Student: The target is the HTH LytTR-type domain-containing protein from Eubacteriales.

Target sequence: MKLQIEHCPGEVQVTVRGPEDSAELQTIVALLQSESDRMWLLNEQQETVAVSPRDILWAEMVEDKVFVYTAGSVCRAPFSLAALELRWGVLGLFRCGKSTVVNLNAVQSLHSRPGGRIEALLPTGEKILISRRYAPALREKLQGGYEG

Starting binder: SSFMGILEEFIEALEEAGGDKEKGIELFHEYFDKAAELYEKEAKRNAKKAFNDIFQALNWMLFALDEGTGLTKEEKEALEEKILDLLKEIQKAQ

Folding the sequences together gives this model.
Amino acid sequence: MKLQIEHCPGEVQVTVRGPEDSAELQTIVALLQSESDRMWLLNEQQETVAVSPRDILWAEMVEDKVFVYTAGSVCRAPFSLAALELRWGVLGLFRCGKSTVVNLNAVQSLHSRPGGRIEALLPTGEKILISRRYAPALREKLQGGYEG
Amino acid sequence: SSFMGILEEFIEALEEAGGDKEKGIELFHEYFDKAAELYEKEAKRNAKKAFNDIFQALNWMLFALDEGTGLTKEEKEALEEKILDLLKEIQKAQ
């Protein structure tokens, strides 16, 4: 890969050149297009920030407020958990409980639990319970119903 | 101009309105129209990004309006429907 950086006034512009069927080209384009899926969240300083869905570990609703967790931060979202699943579910956000969404792409392991529940282990050591109601949808997604 | 900029300007205008709900709703419609106009321009360059940004800007505007003024259920639902109608129209055109 050849990288060229040019400093000039105006908007930032990126041009990707290469064979259409190149795996390297397709990877670079996918990385650049991930900017189109960023969430606008409220950080702890009450500032609006753009967060990549890939950095989301999980989200929860507490007292009608939605909090979104990354490895290093907590942000507040203006979106319902249903809206998070609807908009970003294709990117791994999965409704796993009445008050909980987990990023399946962040899950290290899944373990069966009593009562038809499933436990998801996150990289932070947190254990997120997938309740009985949502476990069938998870199993269907893992059997080839989601990107892989 | 950017969708984040429209949202920031709306929030500033809403704060200047001091919690006046009727003025806040008027501002929402004004900035909704600004966002719709910006979408028409930005979608020519990157329709996927433009859609993501307007989706978020409009939902954030409604969030800020409700937090700042305390909308009734009926008022909130009406504005949610207005947002949904635009987003459906955009998706239909894609």

All structures and binding effects here are computed predictions that await experimental testing.

The first design combines M4I, K49Q and F63Y. In the starting binder, our parent, M4 touches target W40 and T48, K49 touches target S36, and F63 lies against target R76 and P78. Does the binder hold on any differently?

Tutor: Yes, it is predicted to hold less well. Q49 adds a hydrogen bond to the target's S36 backbone and Y63 adds one to target R76, but I4 loses target T48. The new bonds may not repay the cost of taking polar groups out of water.

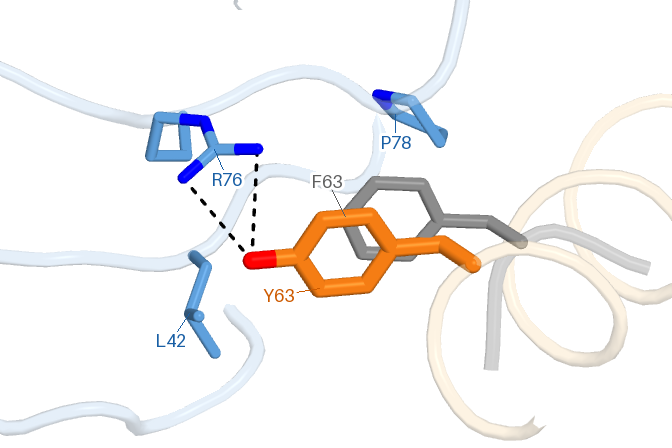
F63Y is shown with the old side chain in gray, the new one in orange, and target L42, R76 and P78 in blue. The close-ups each come from a single predicted structure, whose polar contacts are dashed; only those that persist from model to model count as bonds in the text.

Student: Binder F3 grazes target W40, while W60 hydrogen-bonds to that residue's backbone and nestles against target W40, L41, L42 and P78. After F3Y and W60Q, does binding go down?

Tutor: Yes, predicted binding falls, and no reliable bound arrangement emerges. Glutamine cannot cover a hydrophobic patch as tryptophan does, which makes W60Q the likelier cause, though it is not isolated.

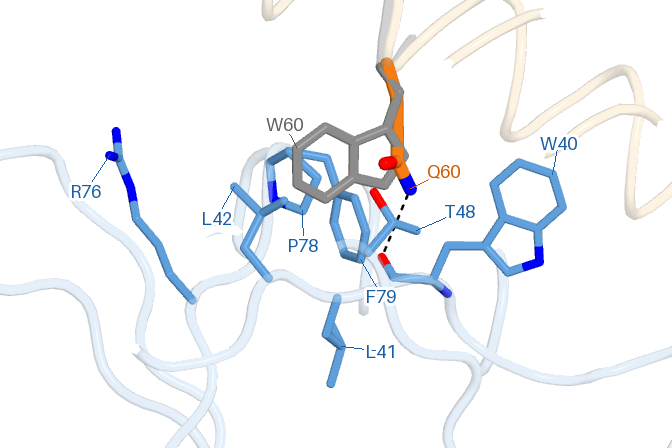
W60Q is shown among target W40, L41, L42 and P78.

Student: Is there any benefit from K49D and F63D, which replace the side chain against target S36 and the ring against target R76 and P78?

Tutor: None, the pair is a predicted liability, and the binder's placement becomes uncertain. Aspartate might attract target R76, but probably cannot replace the ring's broad packing surface.

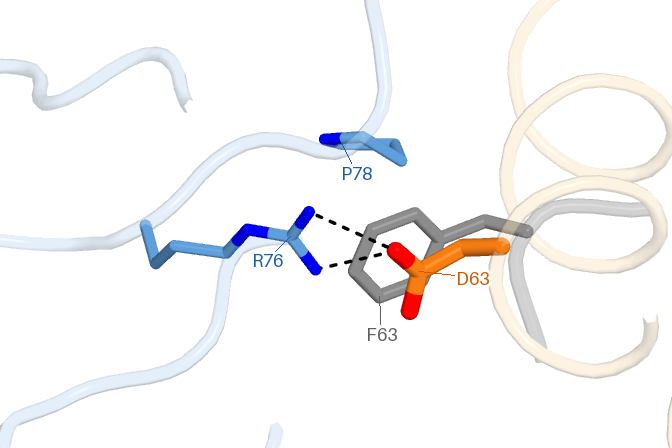
F63D appears beside target R76 and P78.

Student: Binder R45 forms a salt bridge with target E11, K48 brushes target S36, and E67 pairs with target R76. If we swap in R45G, K48N and E67L, does the hold change?

Tutor: Yes, the modeled hold is far better, and this design becomes the parent. Both salt bridges disappear, but N48 rests against target Q33 and hydrogen-bonds to target D37 and R87. The binder shifts, bringing F51 against target R87, F55 against target A83 and F63 against target L42, while M4 leaves target T48 and N52 leaves target S36. Asparagine's amide can both donate and accept hydrogen bonds, which may suit this acidic and basic pair, but the three mutations share the credit.

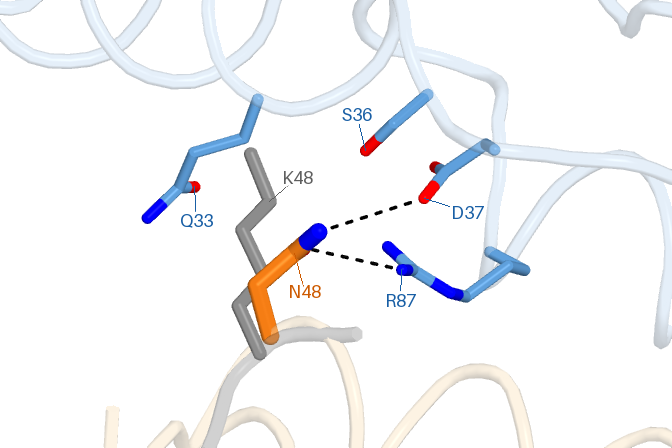
K48N is shown with target Q33, S36, D37 and R87.

Student: In this parent, Q56 bonds to the backbone of target R38 and W40 and touches target M39 and W40. Binder N59 meets target F79, and F63 covers target L42, R76 and P78. Does binding drop with Q56G, N59D and F63Y?

Tutor: Yes, the predicted drop is large, with no dependable docking position. Glycine has no side chain to bond with the target backbone and may loosen the helix, while aspartate puts a charge near an aromatic ring. Either could contribute, as could Y63.

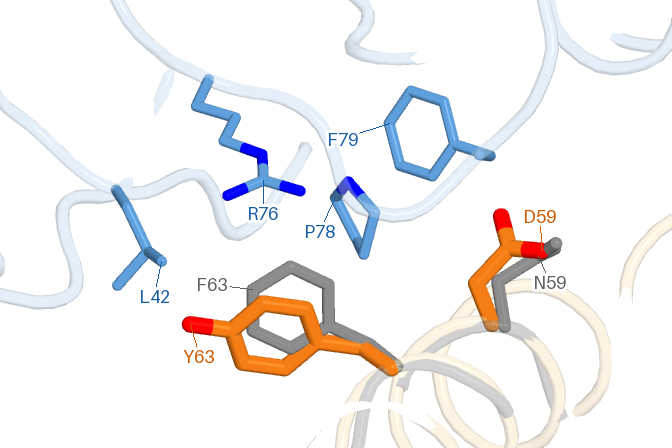
F63Y and N59D are overlaid on the parent's pose near target L42, R76, P78 and F79.

Student: Binder N48 engages target Q33, D37 and R87. K76 bonds to the target's D64 backbone, close to the like charge of target R76. Any gain from N48Y and K76Y?

Tutor: None, binding is expected to be far worse. Y48 lies against target Q33, S34 and R87 without the old hydrogen bonds, Y76 finds no lasting contact, and binder K73 loses its salt bridge to target D64. Extra bulk seems a poor substitute for these polar links.

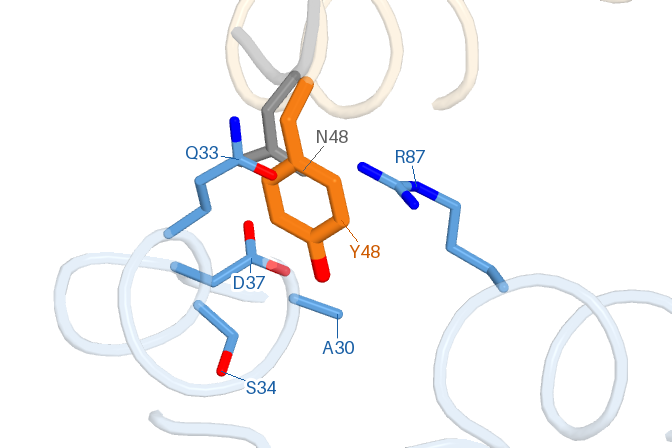
N48Y appears with target Q33, S34, D37 and R87.

Student: Binder M4 leans on target W40, and K49 now has no stable target partner. Does a design with M4R and K49S grip differently?

Tutor: Yes, its computed grip is much weaker. R4 still meets target W40, and S49 skims target S36. Binder N52 gains a hydrogen bond to target R87, but N48 loses its bonds to target D37 and R87. That indirect loss may matter, since contacts at the mutated sites explain little.

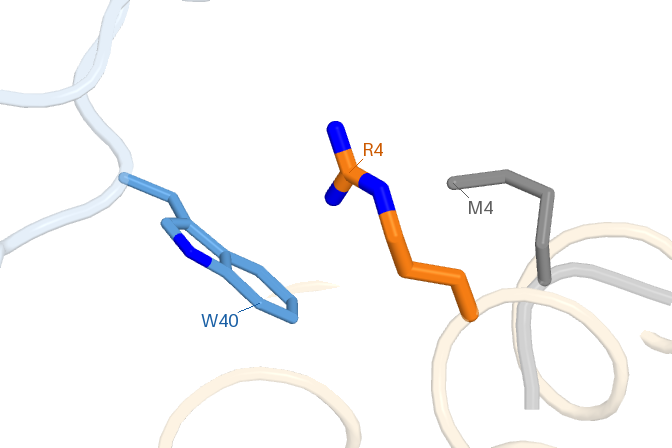
M4R is shown next to target W40.

Student: Binder F55 sits among target F79, A83, R87 and W88, while E80 just reaches target S80. Do F55Y and E80L lower binding?

Tutor: Yes, sharply in the prediction, which yields no trustworthy complex. Tyrosine's hydroxyl may be hard to accommodate in that largely nonpolar site, although E80L could also be responsible.

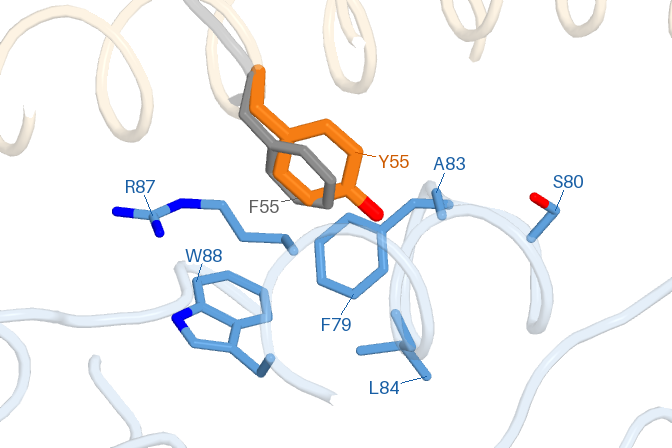
F55Y is laid onto the parent's pose among target F79, A83, R87 and W88.

Student: Do F55G, K73R and Q91M help? Besides that same ring, they replace K73, which pairs with target D64, and Q91, which touches target L86 and bonds to its backbone.

Tutor: No, they are a large predicted liability, and the binding geometry is unresolved. I suspect F55G most, because it removes the whole ring and puts a flexible residue in a helix.

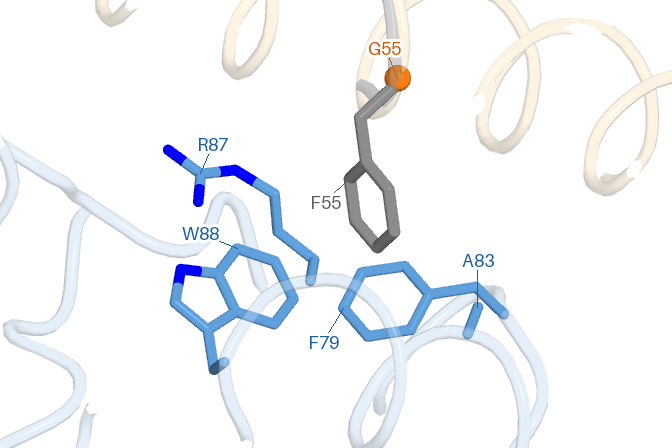
F55G is shown with target F79, A83, R87 and W88.

Student: Binder N52 lightly contacts target D37, R38, R87 and W88, and K88 rests on target L86. With N52K and K88W, does the binder hold on differently?

Tutor: Yes, it is predicted to lose much of its hold, and it cannot be placed with confidence. Lysine may be too long at position 52 or repelled by the target's arginines, and tryptophan may crowd target L86.

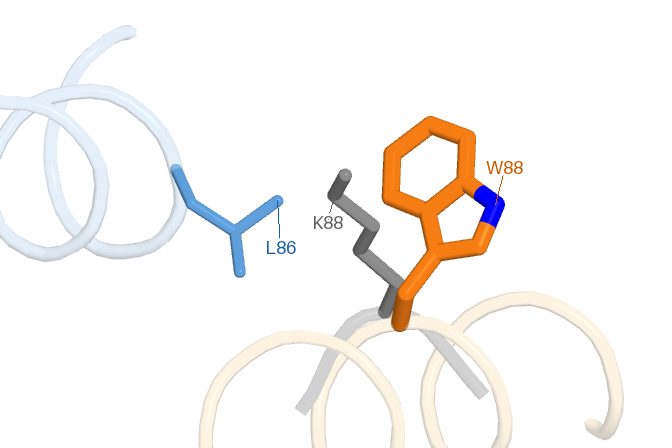
K88W is superimposed on the parent's pose beside target L86.

Student: The next design has N52R, L84F and Q91M. Binder N52 and Q91 sit as before, and L84 touches target A82 and A83. Does binding decline?

Tutor: Yes, modeled binding declines steeply, without a credible pose to inspect. A second long, positive residue at position 52 suggests trouble with size or charge there, but neither is tested alone, and the larger F84 might also fit poorly.

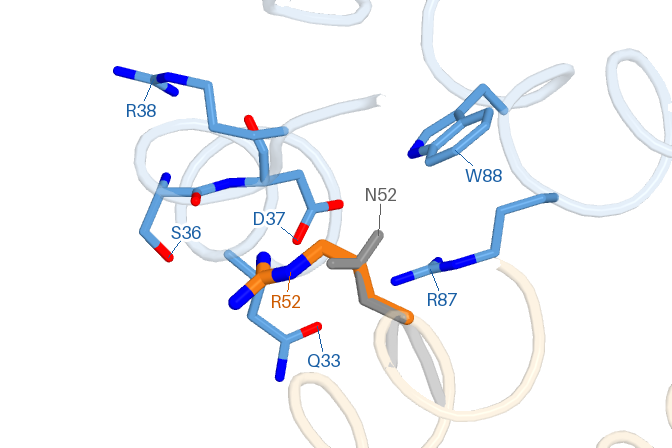
N52R is overlaid on the parent's pose near target D37, R38, R87 and W88.

Student: Any advantage from F55D, K73Q and Q91N? They replace the ring beside target F79, the salt bridge to target D64 and the side chain bonded to target L86.

Tutor: None, predicted binding is far poorer, and no clear docking arrangement appears. Burying aspartate's charge where phenylalanine sits is probably costly, though the other mutations may add to the loss.

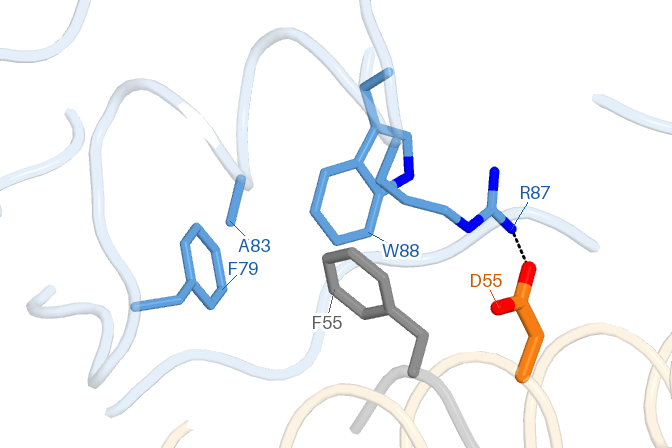
F55D appears among target F79, A83, R87 and W88.

Student: Binder Q56 bonds to the backbone of target R38 and W40, and N59 lies against target F79. If we swap in Q56N and N59G, is the hold any different?

Tutor: Yes, it is predicted to hold better, and both mutations join the parent. N56 keeps both backbone bonds while giving up target M39, and G59 only grazes target P78 and F79. Binder N48 gains a bond to the target's Q33 backbone, and N52 gains one to the target's R38 backbone and settles against target D37. The shorter side chains may let the helix seat more closely.

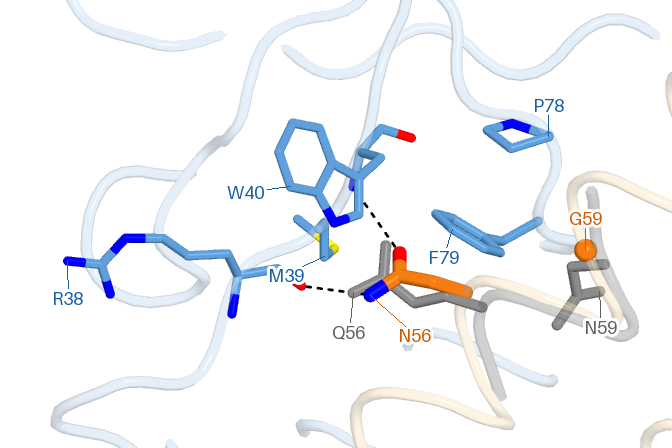
Q56N and N59G are shown with target R38, M39, W40, P78 and F79.

Student: Now binder F51 touches target R87, F55 touches target F79, A83 and R87, and K76 bonds to the target's D64 backbone. After F51N, F55A and K76R, does binding go down?

Tutor: Yes, by a wide predicted margin. N51 still meets target R87 and bonds to it through its own backbone, but A55 retains only target R87, and binder R76 scarcely reaches target D64. Binder F63 also loses target L42, and L84 loses target L86. New hydrogen bonds apparently cannot make up for the lost packing.

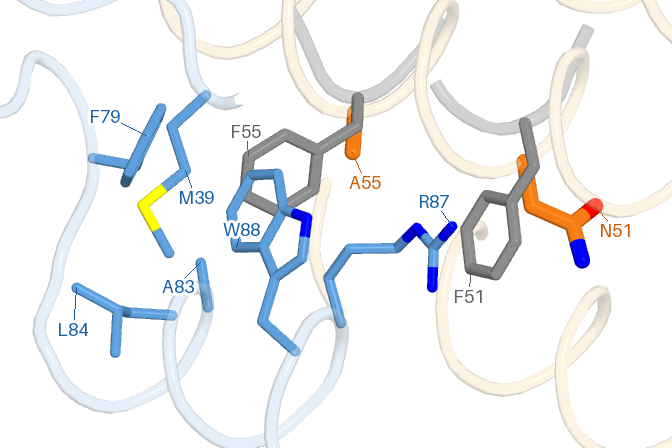
F55A and F51N appear with target F79, A83, R87 and W88.

Student: In this parent, K73 only brushes target D64, while Q91 still touches and bonds to target L86. Any benefit from K73R and Q91N?

Tutor: Neither benefit nor harm is predicted, so the parent stays. R73 forms a salt bridge with target D64, while N91 loses the hydrogen bond and hardly reaches target L86. The effects may cancel, or both may be minor.

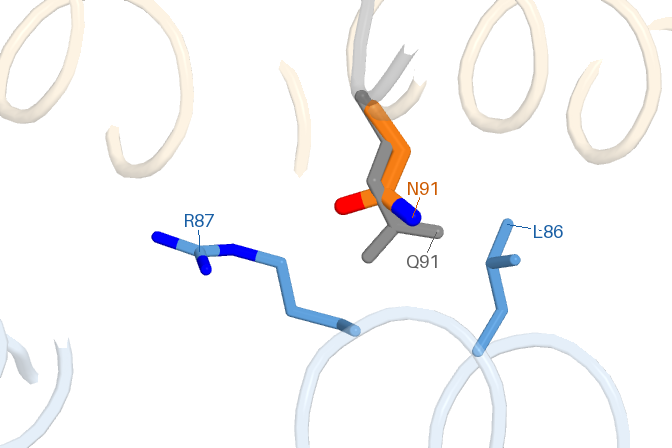
Q91N is shown near target L86 and R87.

Student: Binder F55 and W60 cover the target's hydrophobic surface around F79 and W40, and Q91 meets target L86. With F55A, W60L and Q91I, does the hold change?

Tutor: Yes, the expected hold is far weaker, with no convincing bound pose. Shrinking both aromatic residues probably leaves gaps, and neither leucine nor isoleucine offers a side-chain hydrogen bond.

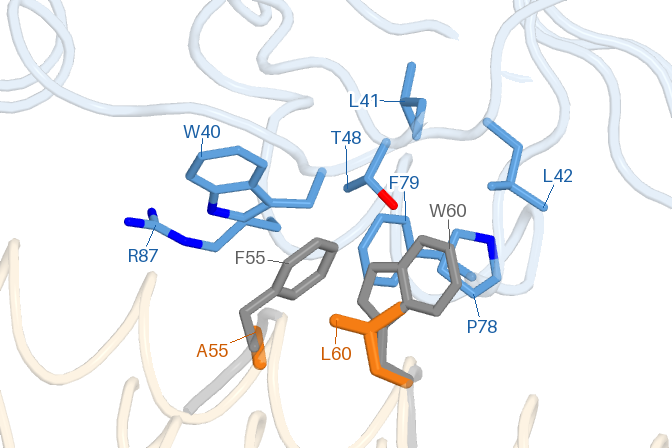
W60L and F55A are laid onto the parent's pose near target W40, L42, P78, F79 and R87.

Student: Which design is best overall?

Tutor: The one carrying R45G, K48N, Q56N, N59G and E67L. It has a confidently modeled interface and is predicted to bind far better than the start.

Final binder: SSFMGILEEFIEALEEAGGDKEKGIELFHEYFDKAAELYEKEAKGNANKAFNDIFNALGWMLFALDLGTGLTKEEKEALEEKILDLLKEIQKAQ

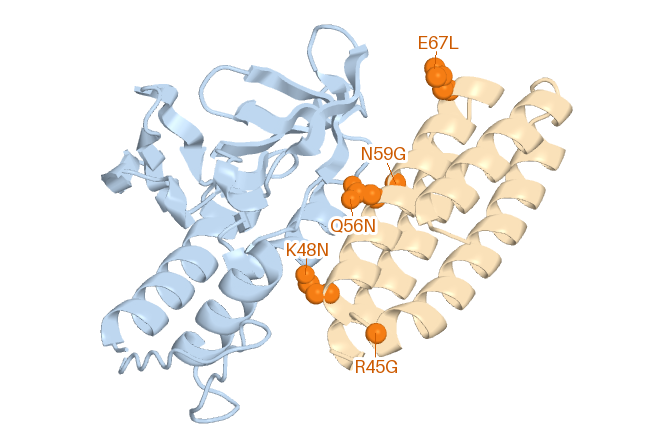
The final complex shows the target in pale blue and the binder in pale orange, with side chains that differ from the start as orange spheres.

Student: What does this target want from a binder?

Tutor: The predictions favor aromatic packing beside compact amides on the binder's third helix. F51 meets target R87, F55 fits against target F79, A83 and R87, W60 covers target W40, L41, L42 and P78 and bonds to the W40 backbone, and F63 lies over target L42, R76 and P78. Asparagines at binder positions 48, 52 and 56 bond to the target backbone at Q33, R38 and W40, with N48 also linking target D37 and R87. On the fourth helix, L84, K88 and Q91 gather around target L86, and K76 bonds to the target's D64 backbone.

Because the mutations come in groups, individual preferences remain inferences. Still, the predictions disfavor replacing F55 or W60, putting long positive side chains at binder position 52, and disrupting the amide bonds at 48 and 56. They favor preserving that close fit over keeping the starting salt bridges.